# Residue-Level Edits to a Minibinder Against a DUF4280 Domain-Containing Protein

The target was a DUF4280 domain-containing protein from Polyangiaceae.

Target sequence: MPCLVVHGARLRCSQGTSQATLTVLPSSEARGDEQPAATVMDHKPLLNVATFGMCQTQANPQVASATAAAQGVLTPMPCVPLVTAPWSPGASFVKVGQHAALTADSTCTCQWTGTVEVVDPGSVIEVE

Starting minibinder: SGSLIIFRDSIILIRDDGTREVEPLNPDEIGKRREVIFPDDNGREIRIDYYFYNDKDGRRRMRVRNLN

Modelled complex:
Amino acid sequence: MPCLVVHGARLRCSQGTSQATLTVLPSSEARGDEQPAATVMDHKPLLNVATFGMCQTQANPQVASATAAAQGVLTPMPCVPLVTAPWSPGASFVKVGQHAALTADSTCTCQWTGTVEVVDPGSVIEVE
Amino acid sequence: SGSLIIFRDSIILIRDDGTREVEPLNPDEIGKRREVIFPDDNGREIRIDYYFYNDKDGRRRMRVRNLN
């Protein structure tokens, strides 16, 4: 039973060298002491999803080019977390606006095939 | 339809017109299930139950179930 993901959650990428923090922009209607809940749409590079340090896959053209210049020695390059599709799956009955809430078992994929997943959802609220 | 937001001290339904329904929470009330019905948009209802428990490491957790 997965937990809801909130602002400040910690993420990892299968091809990255470090974790990143999820940023959730608060709704103007969710004012007060309320913790902003993430949705499956909170995948926007450098807005919602920060960098994962260095990228280690040659599916990334920058890594491929740097590795070729290093005569085949794998040469990581700075992460650009190009996630173009929403997280999946979303919560079955919890929504924020028109979008399913994000859960700890949700994943998304960067353009260079890295799998992005939730390491710490930031909440202890389990939803069925 | 509205947005259901769950915090430690409240569950809040924010409907499309910006109006709110609030269920106050008591995280110290361990093991007691509570059922709530939120009136949602277009004559619909959101029916849930929830409860708090301590996990095996002693951490307070909350479970929420859809009853619809």

Every structure and every verdict on binding below was computed from predicted models; none was measured in an experiment.

## 1. R15Y and V64N

The first step made two edits to the starting design. Arg15, on the binder's second strand, had no steady contact with the target. Val64, on strand 6, packed against the target's Phe93 and formed backbone hydrogen bonds with Glu126 and Glu128. The double variant was predicted to weaken binding greatly, so the starting design remained the current lead. The model settled on no reliable arrangement of the two chains, leaving no new contacts to read. Asparagine is more polar than valine and probably suits Phe93 less well, but the pair cannot be separated.

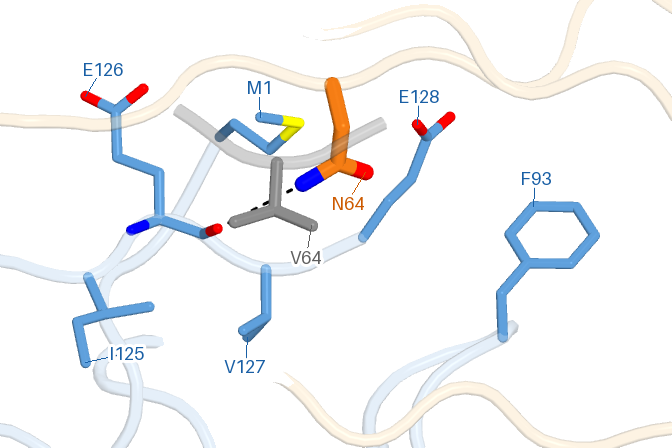
Close-up of V64N, with the old side chain in gray, the new one in orange and target residues including Phe93, Glu126 and Glu128 in blue. Here and below, any dashes link polar atoms that lie close in one sampled model; the text goes by what most predictions agree on, which may be fewer bonds.

## 2. I48M

This step changed only Ile48, a strand 5 residue whose side chain rested on the target's Phe93. In silico, the methionine variant underperformed the current lead, which was kept. No dependable pose emerged for Met48. Both side chains are nonpolar, and the contacts do not explain the loss.

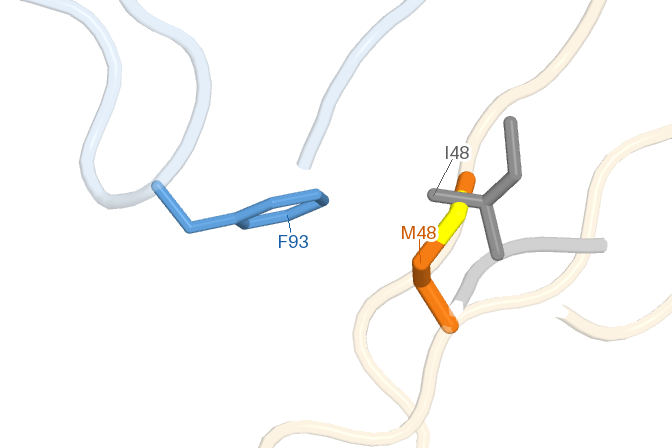
Close-up of I48M beside the target's Phe93.

## 3. L4K and I48F

Leu4 lay on strand 1, where its backbone hydrogen-bonded with the backbone of the target's Lys95. It was changed to lysine, while Ile48, the neighbor of Phe93, became phenylalanine. The modelled interaction became much weaker, and the lead did not change. Neither new residue could be placed with confidence. Lys4 would bring a positive charge near the target's own Lys95, a likely source of repulsion, although I48F may have contributed too.

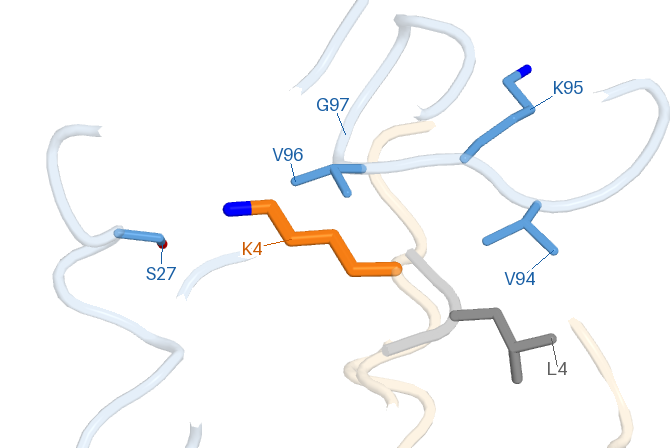
Close-up of L4K, laid onto the earlier design's pose, with target residues including Val94, Lys95 and Val96.

## 4. F7N and I12K

Phe7 on strand 1 and Ile12 on strand 2 had no steady target contacts in the current lead. Both were exchanged for polar residues, asparagine and lysine. The variant was predicted to bind less strongly, and the lead was retained. With no trustworthy pose, the interface offers no direct explanation; losing two nonpolar side chains may have disturbed the binder itself.

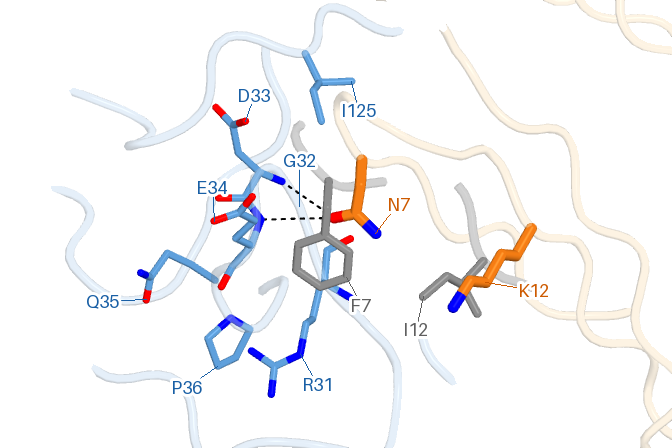
Close-up of F7N and I12K, with target residues including Arg31, Glu34 and Ile125.

## 5. L4N

Here Leu4 was edited alone, to asparagine. As before, its listed contact was the backbone pairing with the target's Lys95. Computed binding fell sharply, and the current lead stood. The chains found no convincing arrangement. Since asparagine also has a backbone able to hydrogen-bond, the result suggests that the nonpolar character of leucine matters at this position.

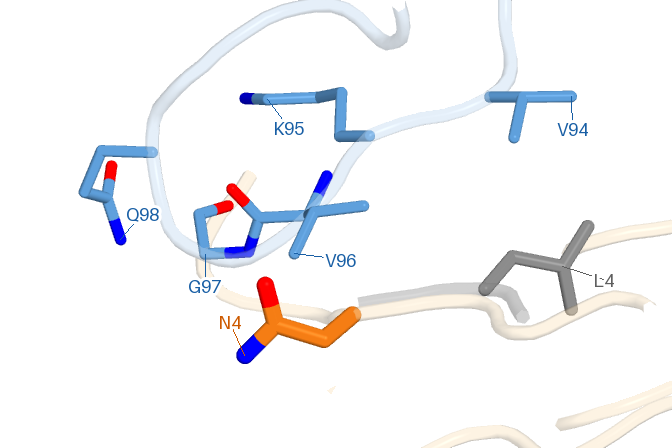
Close-up of L4N, laid onto the earlier design's pose, with target residues including Val94, Lys95 and Gly97.

## 6. R63L

Arg63, on strand 6, packed on the target's Met1 and Glu126 and formed a salt bridge with Glu126. Leucine replaced it. The edit was predicted to weaken binding by a wide margin, and it was not carried forward. No stable placement was predicted for Leu63. Leucine has no charge with which to answer the acidic Glu126, which probably accounts for at least part of the loss.

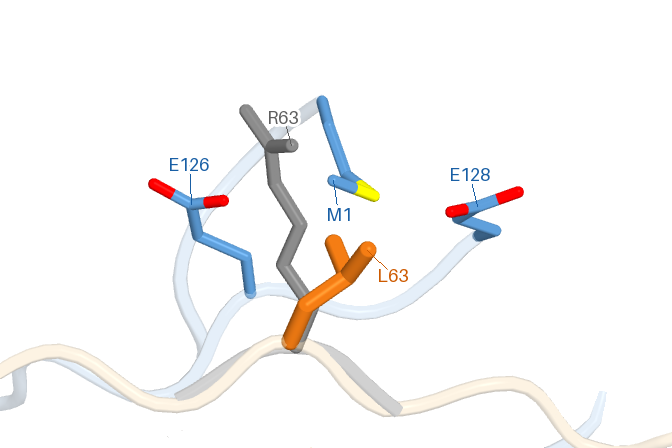
Close-up of R63L, laid onto the earlier design's pose, with the target's Met1, Glu126 and Glu128.

## 7. L4Q and M62Y

Leu4 was changed again, now to glutamine, together with Met62 to tyrosine. Met62, on strand 6, packed on the target's Ile125 and shared backbone hydrogen bonds with Val124 and Glu126. The double variant fell far behind the current lead in silico, and the lead was kept. Its binding pose was too uncertain to interpret. Glutamine is another polar substitute for Leu4, and tyrosine is bulkier than methionine; either edit could be responsible.

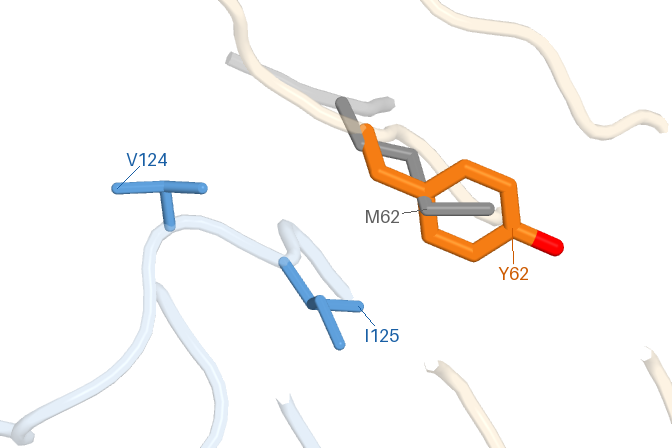
Close-up of M62Y beside the target's Val124 and Ile125.

## 8. I48L and N66R

Ile48 and Asn66, on strands 5 and 6, both packed on the target's Phe93. They became leucine and arginine. The modelled interaction was essentially unchanged, and the existing lead was retained. Leu48 and Arg66 both still rested on Phe93. Elsewhere, Ile5 gained contact with Glu29 and Tyr53 with Glu126, while Ile6 lost Leu4 of the target and Met62 lost Ile125. These gains and losses may have offset one another.

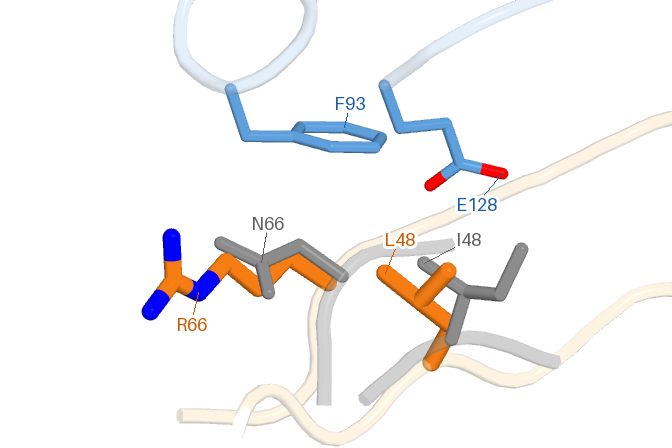
Close-up of I48L and N66R, with the target's Phe93 and Glu128.

## 9. R65L

Arg65 packed on the target's Glu128 from strand 6. The single edit to leucine was predicted to weaken binding substantially, leaving the current lead in place. No well-defined contacts replaced the old one. As at position 63, a positive side chain facing an acidic target residue had been exchanged for an uncharged one, a plausible reason for the decline.

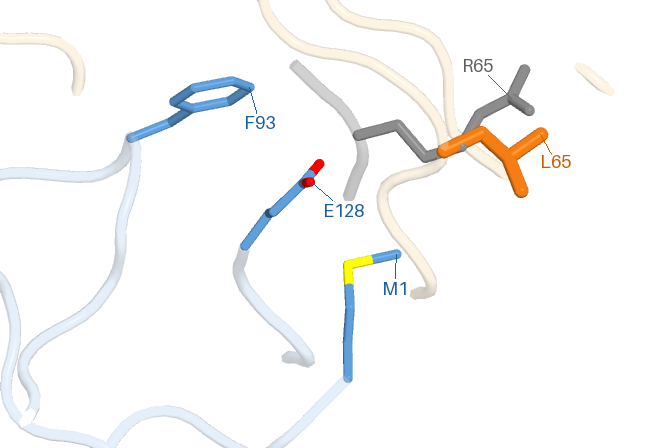
Close-up of R65L, with the target's Met1, Phe93 and Glu128.

## 10. G2D

Gly2 sat in the loop before strand 1, only grazing the target's Lys95. It was changed to aspartate. The variant strongly outperformed the current lead in silico and became the new lead. Asp2 itself made only slight contact with Lys95 and Gly97, while Ile5 now packed on Glu29. The binder's Asp9 also came near the target's Glu34, an unfavorable pairing of like charges. A negative charge near Lys95 may have helped, but such light contact does not fully explain so large a gain.

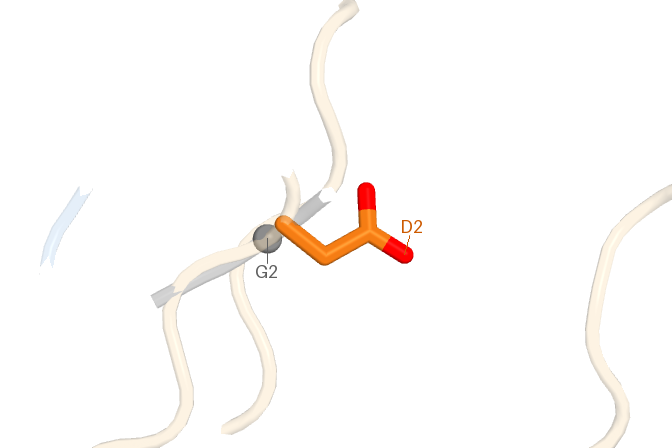
Close-up of G2D, with no target residue close enough to be drawn.

## 11. I5E and I12V

From the G2D lead, Ile5 on strand 1, which packed on the target's Glu29, was changed to glutamate. Ile12, still without a steady contact, became valine. The pair was predicted to weaken binding, so G2D alone remained in the lead. Glu5 made only marginal contact with Ala30 and Val96, and Val12 made none that was steady. Arg8 gained packing on Glu34, but Ser3 lost its hydrogen bond to the backbone of Gly97, Leu4 its packing on Val94, and Ile14 its packing on Glu29. The lost contacts fit the weaker prediction without showing which edit caused it.

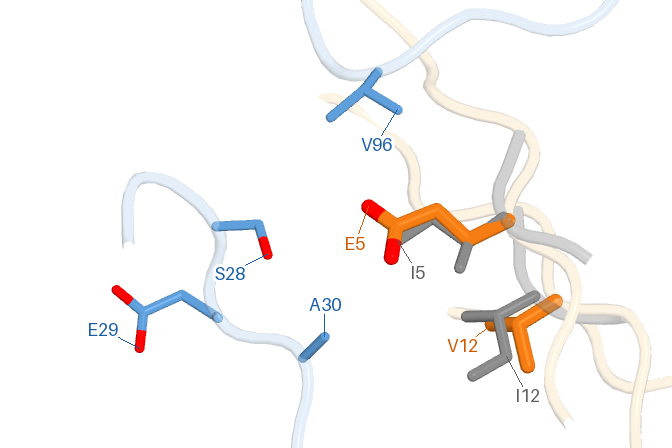
Close-up of I5E and I12V, with target residues including Glu29, Ala30 and Val96.

## 12. I5E and S10R

I5E was tried again, this time with Ser10 changed to arginine. Ser10 lay on strand 2 and had no steady target contact; Ile5 still packed on Glu29. The modelled interaction became much stronger, and both edits were carried into the new lead. Arg10 formed a salt bridge with the target's Glu34, hydrogen-bonded to the backbone of Glu29 and packed on Arg31, despite the like charges there. Glu5 packed on Glu29 and Val96. Ser1 gained a hydrogen bond to Lys95, and Phe7 and Ile12 gained packing on Glu29, while Leu4 lost Val94. The opposite charges of Arg10 and Glu34 probably helped, though the share owed to I5E is unresolved.

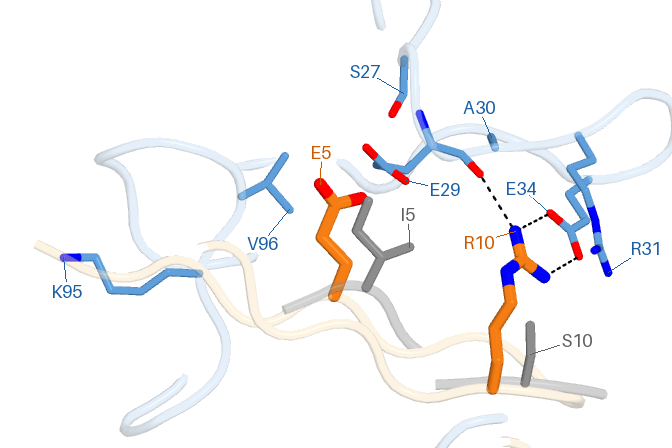
Close-up of I5E and S10R, with target residues including Glu29, Arg31, Glu34 and Val96.

## 13. R10S and V64I

This step returned Arg10 to serine, removing the side chain that bridged to Glu34, and changed Val64 to isoleucine. Val64 still packed on Phe93 and paired through its backbone with Glu126 and Glu128. The variant greatly underperformed the lead in silico and was dropped. The model gave no firm pose. Loss of the positive charge facing Glu34 is a likely contributor, but the effect of V64I cannot be isolated.

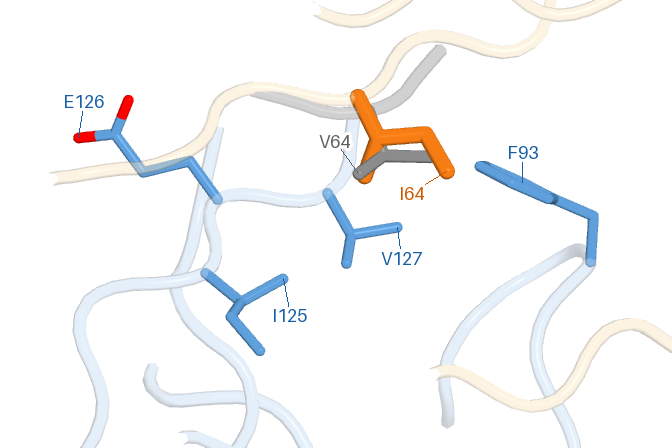
Close-up of V64I, with target residues including Phe93, Ile125 and Glu126.

## 14. R10Y

Arg10 was next edited alone, to tyrosine, with the same contacts to Glu29, Arg31 and Glu34 at stake. Predicted binding dropped steeply, and arginine was kept. Tyr10 had no reliably modelled position. Tyrosine is large but lacks arginine's positive charge, so size alone probably cannot replace the pairing with Glu34.

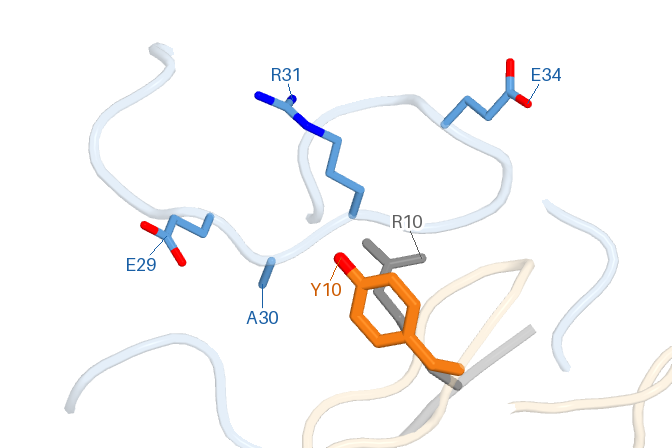
Close-up of R10Y, with the target's Glu29, Ala30, Arg31 and Glu34.

## 15. I12F and R65V

Ile12, which now packed on the target's Glu29, was changed to phenylalanine. Arg65, which packed on Glu128, became valine. The pair was expected to bind far more weakly than the lead, which did not change. No consistent interface was predicted. Valine, like leucine before it, removes the positive charge near Glu128, a probable disadvantage, though I12F may also have done harm.

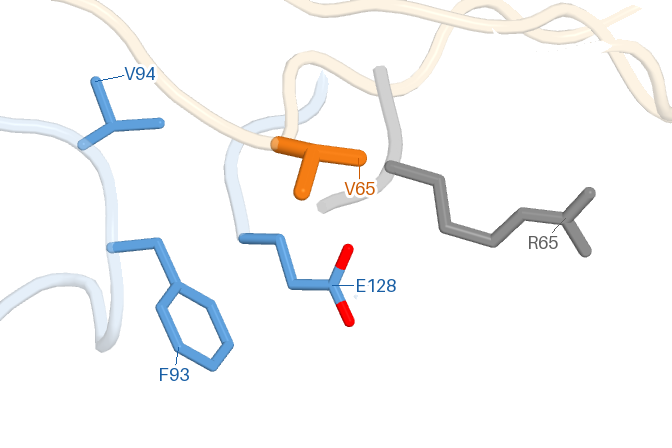
Close-up of R65V, with the target's Phe93, Val94 and Glu128.

## 16. D9E

Asp9, in the loop between strands 1 and 2, lay near the target's Glu34, where both carry negative charge. It was changed to glutamate. The modelled interaction weakened markedly, and Asp9 was retained. Glu9 only brushed Glu34. Ser1 lost its hydrogen bond to Lys95, Leu4 its packing on Phe93, and Glu5 its packing on Glu29. Because the charge was unchanged, the extra length of glutamate may matter, but the contacts do not show how.

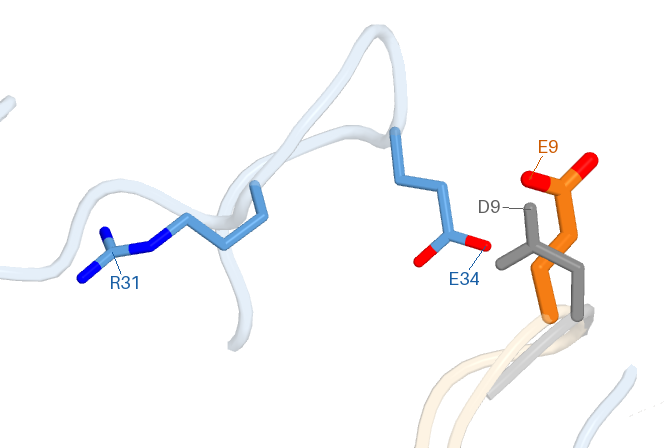
Close-up of D9E beside the target's Arg31 and Glu34.

## The final design

The best design overall was the lead from step 12, which combined G2D, I5E and S10R. It was predicted to bind far more strongly than the starting design.

Final minibinder: SDSLEIFRDRIILIRDDGTREVEPLNPDEIGKRREVIFPDDNGREIRIDYYFYNDKDGRRRMRVRNLN

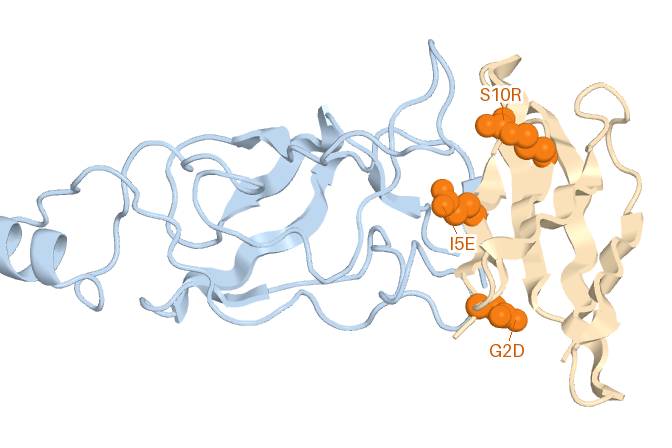
The whole final complex, with the target in pale blue, the binder in pale orange and the side chains that differ from the start as orange spheres.

## What this target wants from a binder

The predictions favor a binder that matches the target's charges while keeping nonpolar contacts between them. On strand 6, positions 63 and 65 call for arginine opposite the target's Glu126 and Glu128: leucine alone was costly at either position. Position 10 also favors arginine, near Glu34. Tyrosine failed there alone, and serine failed alongside V64I.

Position 4 favors leucine near Phe93 and Lys95. Asparagine alone was poorly predicted, as were lysine and glutamine in pairs. At position 48, isoleucine suits Phe93; leucine was tolerated alongside N66R, whereas methionine alone was worse. The predictions also support keeping Met62 near Ile125 and Val64 near Phe93, but their replacements were tested only in pairs.

Near Lys95, aspartate at position 2 was strongly favored on its own. Glutamate at position 5 is less certain: it lost with I12V and gained with S10R. Position 9 favors aspartate over glutamate, for reasons the contacts leave open.

The main things to avoid are removing positive charge opposite the target's acidic residues and placing polar side chains at position 4. Changes at positions 7 and 12 also call for caution, although no single edit there was tested.